# Fitting a nanobody to a Synechococcales peptidase domain

The nanobody studied here covers a patch of β-strands, their neighboring loops and a stretch of helix on a peptidase S24/S26A/S26B/S26C domain-containing protein from Synechococcales.

Target sequence: MPEALPSHAPRTGAAIDLQRLLIPDPARTVLLRVGGDSMVGAGIHHGDLVVVERHPTPRDGQLVVARLADGFTLKRLRRQDQRWLLVAAHPAYPTLALGEGELWGVVTHAIRSFSP

Starting nanobody: EVQLVESGGGVVQPGGSLRLSCAASGFTSDEGFDGWYRQAAGIERELIAYILLGGITGYVDSVKGRFTISRDNSENTMYLQMNSLRAEDTGLYYCARHEVADLKRIRPGGNFLHWGQGTLVTVSS

Backbone model:
Amino acid sequence: MPEALPSHAPRTGAAIDLQRLLIPDPARTVLLRVGGDSMVGAGIHHGDLVVVERHPTPRDGQLVVARLADGFTLKRLRRQDQRWLLVAAHPAYPTLALGEGELWGVVTHAIRSFSP
Amino acid sequence: EVQLVESGGGVVQPGGSLRLSCAASGFTSDEGFDGWYRQAAGIERELIAYILLGGITGYVDSVKGRFTISRDNSENTMYLQMNSLRAEDTGLYYCARHEVADLKRIRPGGNFLHWGQGTLVTVSS
């Protein structure tokens, strides 16, 4: 059996530059390990790695990391009138207003590793 | 205090080999996206090799087939094996880590990209 699986890599003759794809601007990128389950409905689970771009220009519907008075949280950003709301992808979690909080970063990728 | 410390640089003839080491300390986790950069005189640092979570590696075309990046998590050390060295490989070699932080323990002003001090490789006849 070949060590490299054909279905993992593209067939274009040039390898995907995963670092450039995931971290196009290293100075603005942070890698975070996810804790909790508020975003399982968006496919993000406890233990996942998320790639976060700092100092964002966020758009409605994107996944974000917000800094609130009681800590950092991962939510979906929603625009309602002139307000930003933080929406969980789990029914047990309430929708929050961003309010005085900081929109800390925008999630660009989620990565889940499966150990052999 | 987090630190990355490179070693293994030196003077070598064309066609020779060197093995660089990058020892990491002070990190709360051994996880990270790690890489080697090189800087020739008057040029910006360029990423030449990287190793991601799960052990996926990549290389720029100019070193592919000659350089091999690896990581020993038990020793918290990353390596760059450099074979078939050329004069163009002369430069200051830095290791770097994009640290993985825990969402629940972020320090708001923290720095997550870390660099070593560099180790000099000179390839000359």
């Amino acid at each position: 059996m070949p060590e490299a699986l054909p279905s993992h890599a593209p067939r274009t003759g040039a390898a995907i530059d995963l670092q450039r794809l995931l971290i196009p601007d290293p100075a603005r990128t942070v890698l975070l390990r996810v804790g909790g389950d508020s975003m399982v409905g968006a496919g993000i689970h406890h233990g996942d790695l998320v790639v976060v771009e700092r100092h964002p220009t966020p758009r409605d519907g994107q996944l974000v990391v917000a800094r609130l008075a009681d800590g950092f949280t991962l939510k979906r950003l929603r625009r309602q009138d002139q307000r930003w709301l933080l929406v969980a992808a789990h029914p047990a979690y309430p929708t929050l207003a961003l309010g005085e909080g900081e929109l800390w970063g925008v999630v660009t990728h989620a990565i889940r590793s499966f150990s052999p | 205090e987090v630190q990355l410390v490179e070693s293994g640089g030196g003077v070598v003839q064309p066609g020779g080999s060197l093995r660089l080491s990058c020892a990491a300390s002070g990190f709360t986790s051994d996880e990270g996206f790690d890489g080697w950069y090189r800087q020739a005189a008057g040029i910006e640092r360029e990423l030449i090799a990287y190793i991601l979570l799960g052990g996926i590696t990549g290389y720029v075309d100019s070193v592919k087939g000659r350089f091999t990046i690896s990581r020993d998590n038990s020793e918290n050390t990353m390596y760059l094996q450099m074979n078939s060295l050329r004069a163009e490989d002369t430069g200051l070699y830095y290791c770097a880590r994009h640290e993985v932080a825990d969402l629940k323990r972020i320090r708001p002003g923290g720095n997550f990209l870390h660099w070593g001090q560099g180790t000099l490789v000179t390839v000359s006849s």

All structures and outcomes are computed, not measured: each complex is predicted, then assessed at its interface. Each step alters the template, meaning the best design so far. Numbering is sequential along each chain and follows no antibody scheme.

## 1. V100T

Val100, in the binder's CDR3 loop, packs against target strand residues Leu31 and Leu49. Can the similarly shaped threonine replace it?

Result: Predicted binding is reduced, and the starting design remains the template. No reliable pose emerges, perhaps because a hydroxyl is costly to bury between leucines.

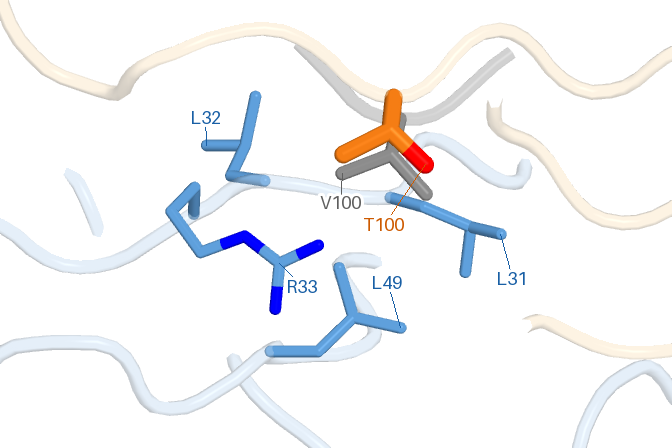
V100T beside target Leu31 and Leu49, with the old side chain gray, the new one orange and target residues blue. Throughout, dashed lines are the polar contacts of just the one model drawn; the text goes by what most predictions agree on, which may be fewer bonds.

## 2. F33W/H98G/L113M

Phe33 in CDR1 touches target Ile23 and Leu31. In CDR3, His98 and Leu113 meet target Pro26, and His98 also hydrogen-bonds to its backbone and touches Leu31. What happens when all three change?

Result: The variant is less likely to bind, by the model, and is dropped. Its placement is uncertain. Glycine may loosen the loop, but no substitution can be singled out.

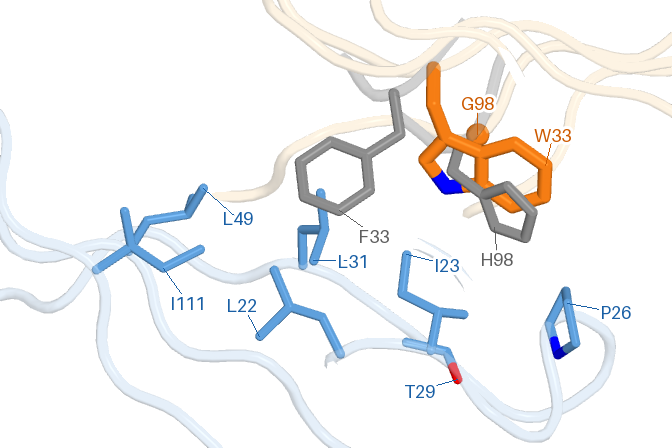
F33W and H98G near target Ile23, Pro26 and Leu31.

## 3. A101S/L113V

In CDR3, Ala101 forms backbone-to-backbone hydrogen bonds with target Leu31 and Arg33, while Leu113 rests on target Pro26. How do an added hydroxyl and a shorter side chain fare?

Result: The pair is predicted to destabilize the complex and is set aside. Without a dependable pose, the cause stays open.

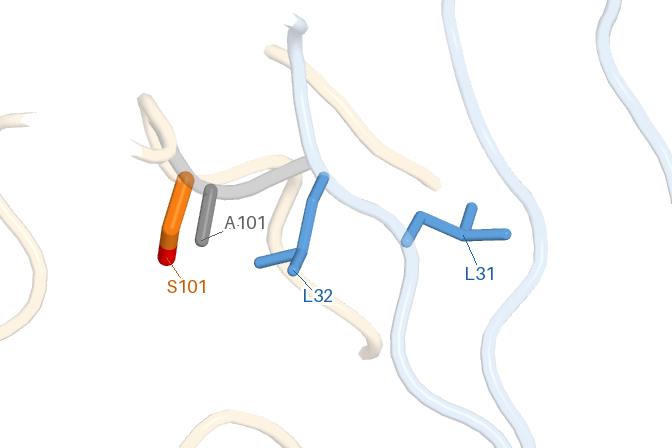
A101S beside target Leu31 and Leu32.

## 4. E31D/G32S/L53P

In CDR1, Glu31 forms a salt bridge with target Arg33, and Gly32 has no consistent partner. Leu53 in CDR2 touches target Leu49. What follows from changing both loops?

Result: Predicted binding is greatly improved, and this becomes the template. Asp31 keeps the salt bridge, Ser32 still lacks a partner, and Pro53 only grazes target Arg33. Binder Val100 gains target Leu32, Leu103 trades target Val65 for Phe72, and Tyr50 loses target Gln19. The benefit may come from loop shape, though it cannot be assigned to one substitution.

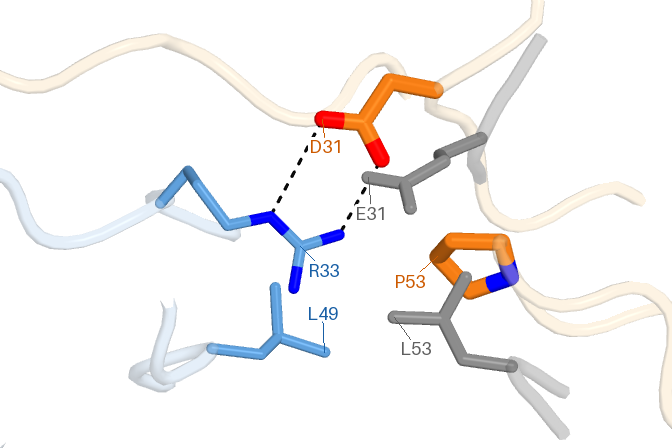
L53P and E31D with target Arg33 and Leu49.

## 5. D31Q/A101M/I106L

Binder Asp31 pairs with target Arg33, Ala101 holds the target backbone, and CDR3's Ile106 contacts target Leu32, Phe72 and Trp104. What do these three substitutions do?

Result: The variant is inferior by the score, so the template stays. Met101 and Leu106 keep their partners, but the salt bridge becomes a hydrogen bond, and binder Val100 and Phe112 lose some packing. Either loss could contribute.

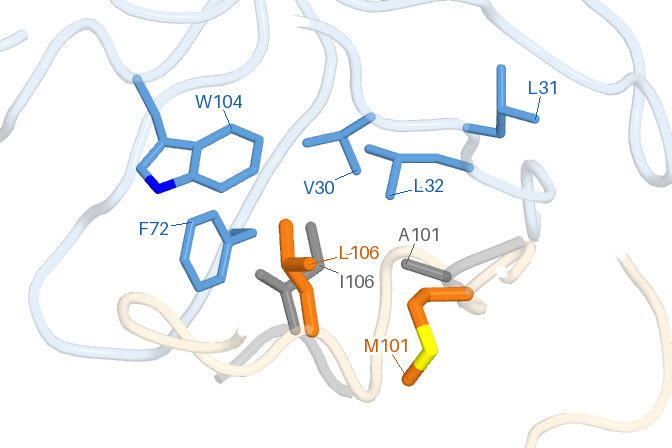
I106L and A101M among target Leu31, Leu32, Phe72 and Trp104.

## 6. Y50M/I106W

Tyr50 in CDR2 lies against target helix residue Leu18, and binder Ile106 against target Leu32, Phe72 and Trp104. Do a flexible methionine and a large tryptophan suit these sites?

Result: The design is predicted to bind worse and is not kept. Met50 retains its contact and Trp106 adds target Val30, but binder Leu103, Pro108 and Phe112 each lose packing. The large ring may displace its neighbors.

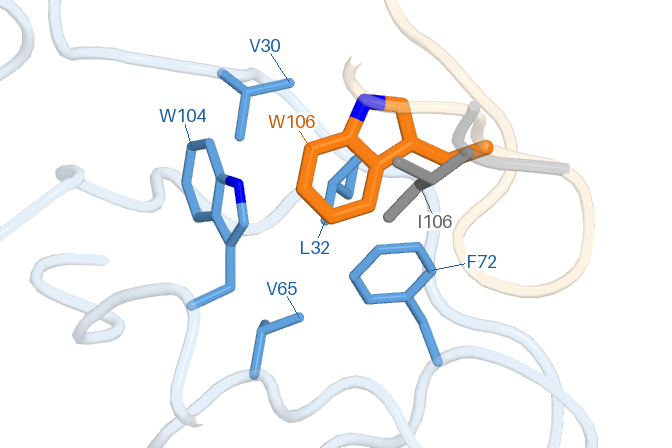
I106W with target Val30, Leu32, Phe72 and Trp104.

## 7. A101L

Binder Ala101 engages target Leu31 and Arg33 through its backbone. Does a larger aliphatic side chain matter?

Result: Predicted binding is essentially unchanged, as is the template. Leu101 keeps those bonds, probably because they need no particular side chain. Binder His98 gains target Leu31, while Leu103 loses its backbone bond to target Arg33.

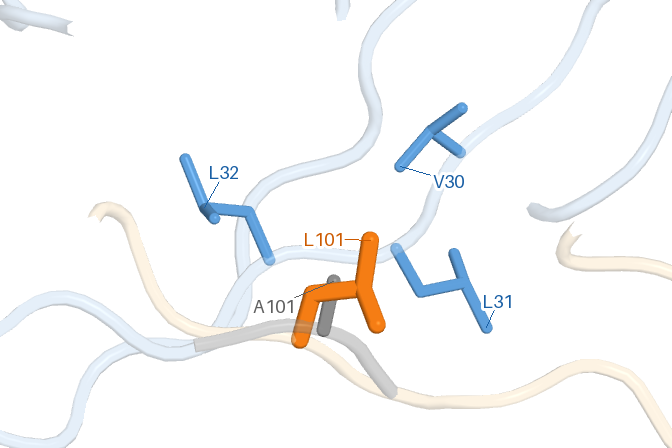
A101L alongside target Val30, Leu31 and Leu32.

## 8. V100W/P108Y

In CDR3, Val100 sits among target Leu31, Leu32, Arg33 and Leu49, and Pro108 leans on target Arg67 and Phe72. How do aromatic rings fare here?

Result: They are predicted to destabilize the complex severely and are discarded. The model cannot settle on a pose. Crowding at 100 or lost rigidity at 108 could be responsible.

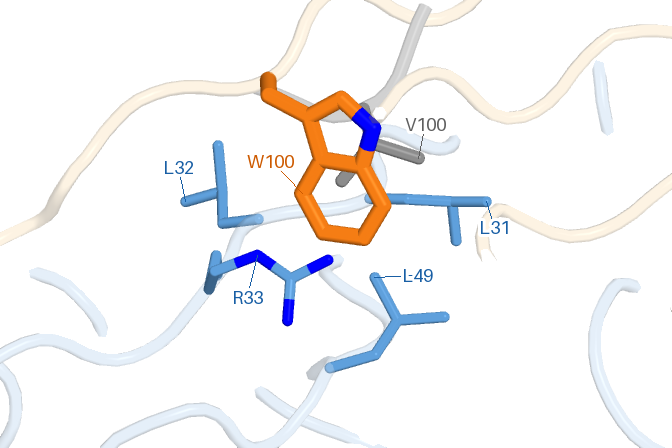
V100W beside target Leu31, Leu32, Arg33 and Leu49.

## 9. P53I

Binder Pro53 makes only glancing contact with target Arg33. What does a branched hydrophobic residue offer?

Result: Predicted binding is reduced, so proline stays. Ile53 just brushes target Leu49. Binder Tyr50, Leu52 and Leu103 gain packing, while Val100 loses target Arg33. The contacts give no clear explanation, but proline may help shape CDR2.

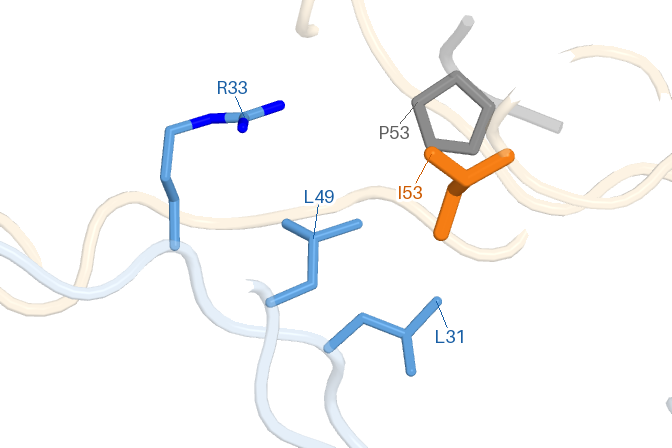
P53I near target Leu31, Arg33 and Leu49.

## 10. H98L

In the current template, binder His98 touches target Ile23. What if this polar ring becomes leucine?

Result: The substitution is predicted to stabilize the complex and joins the template. Leu98 meets target Pro26, Thr29 and Leu31, a largely nonpolar surface that plausibly suits it. Neighbors shift too: binder Phe33 moves from target Leu31 to Gln19 and Pro26, and Tyr50 exchanges packing on target Leu18 for a hydrogen bond to Asp17.

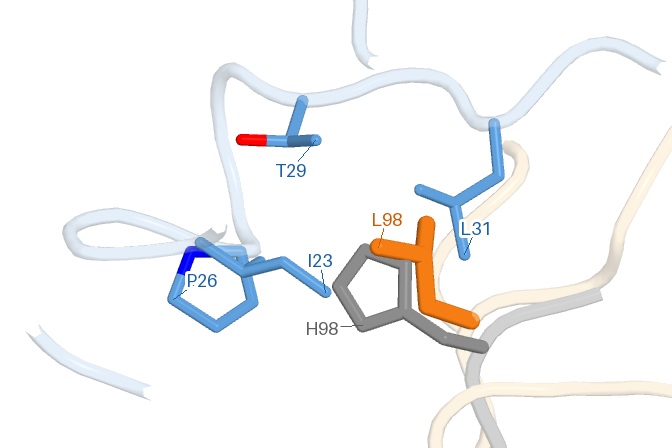
H98L with target Ile23, Pro26, Thr29 and Leu31.

## 11. V100N

Binder Val100 now contacts target Leu31, Arg33 and Leu49. Can a small amide serve?

Result: The variant is far less likely to bind, by the model, and valine remains. Asn100 still touches both leucines but loses Arg33. As with threonine, burying a polar group is the likely cost.

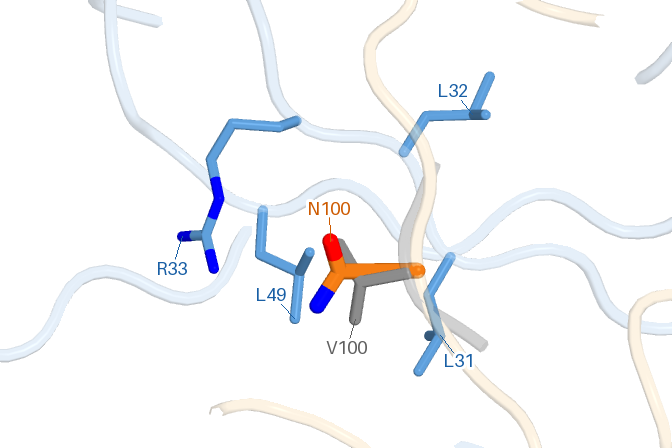
V100N beside target Leu31, Arg33 and Leu49.

## 12. A101H/I106V

Binder Ala101 pairs with the target backbone, and Ile106 touches target Leu32, Phe72 and Trp104. What comes of enlarging one and trimming the other?

Result: This design is predicted to bind better and becomes the template. His101 preserves the backbone bonds, and Val106 keeps Leu32 and Phe72 but leaves Trp104. These contacts do not explain the gain, and neither substitution can take sole credit.

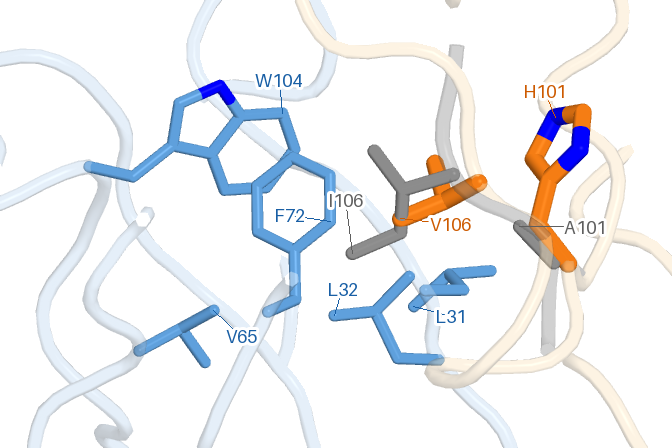
I106V and A101H with target Leu31, Leu32, Phe72 and Trp104.

## 13. L52Q/H101Y

Leu52 in CDR2 covers target helix residues Leu18 and Gln19, while binder His101 bonds to the target backbone. How do glutamine and tyrosine compare?

Result: Predicted binding is sharply reduced, and the template stands. No trustworthy pose is found. Polarity at 52 and bulk at 101 are both possible causes.

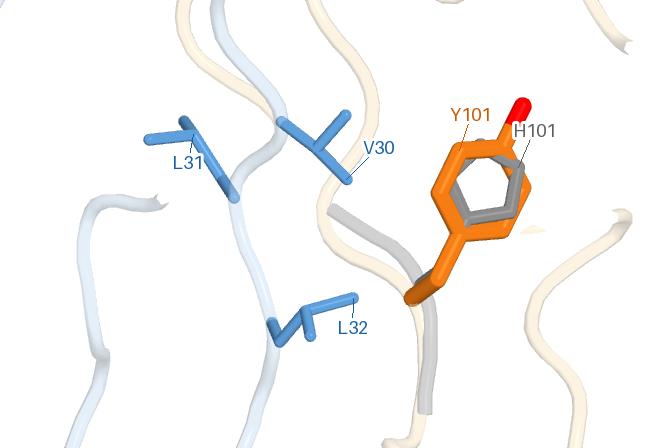
H101Y alongside target Val30, Leu31 and Leu32.

## 14. L52S/P108R

Binder Leu52 rests on the target helix. Pro108 packs against target Arg67 and Phe72, and its backbone hydrogen-bonds to target Trp104. What do a small polar residue and a charged one bring?

Result: The variant is far inferior by the score and is dropped. Ser52 has no lasting target contact, and Arg108 replaces proline's contacts with a salt bridge to target Glu102. That charge pair apparently cannot repay the lost packing.

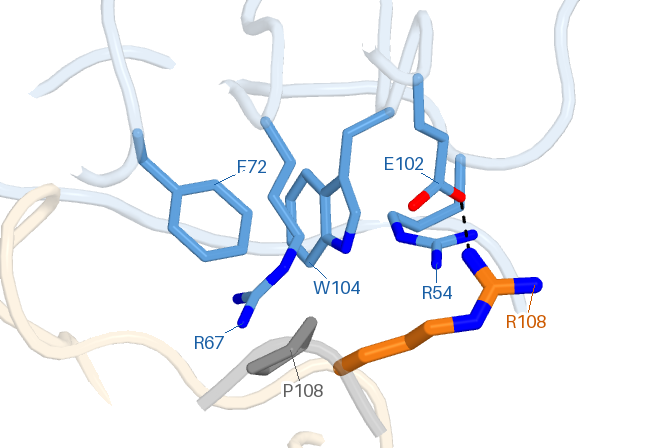
P108R with target Arg67, Phe72, Glu102 and Trp104.

## 15. H101F

Binder His101 bonds through its backbone to target Leu31 and Arg33. Is a nonpolar ring equivalent?

Result: The variant is predicted to bind worse, so histidine stays. The backbone bonds persist and binder Val106 gains target Trp104, leaving the decline unexplained by contacts.

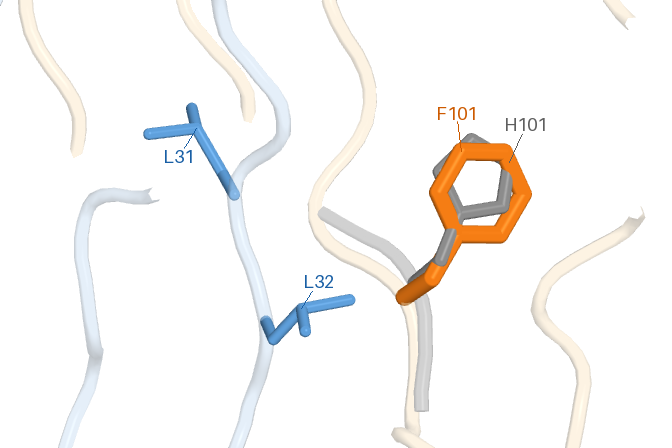
H101F beside target Leu31 and Leu32.

## What this target wants from a binder

The best design carries E31D/G32S/L53P/H98L/A101H/I106V. It is predicted to bind far better than the start, with a confidently modelled interface.

Final nanobody: EVQLVESGGGVVQPGGSLRLSCAASGFTSDDSFDGWYRQAAGIERELIAYILPGGITGYVDSVKGRFTISRDNSENTMYLQMNSLRAEDTGLYYCARLEVHDLKRVRPGGNFLHWGQGTLVTVSS

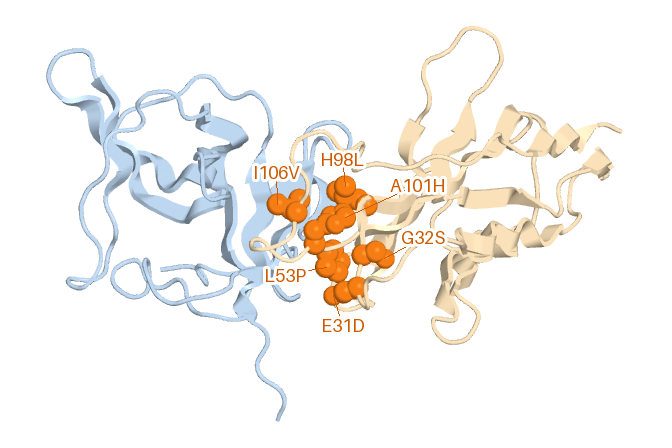
The final complex, with the target pale blue, the binder pale orange and side chains that differ from the start as orange spheres.

The predictions favor a CDR3 that pairs its backbone, at 101 and 103, with the target strand running from Leu31 to Arg33, and surrounds those bonds with compact nonpolar side chains. Leu98 and Val100 cover target Leu31, while Leu103, Val106 and Pro108 gather around target Phe72. Binder position 101 tolerates leucine in place of alanine and prefers histidine to phenylalanine. In CDR2, the favored design sets Leu52 against the target helix, and proline outranks isoleucine at 53.

The predictions argue most directly against polar side chains at binder position 100. Combined substitutions also suggest avoiding tryptophan at 100 or 106, polar residues at 52 and large replacements for Pro108.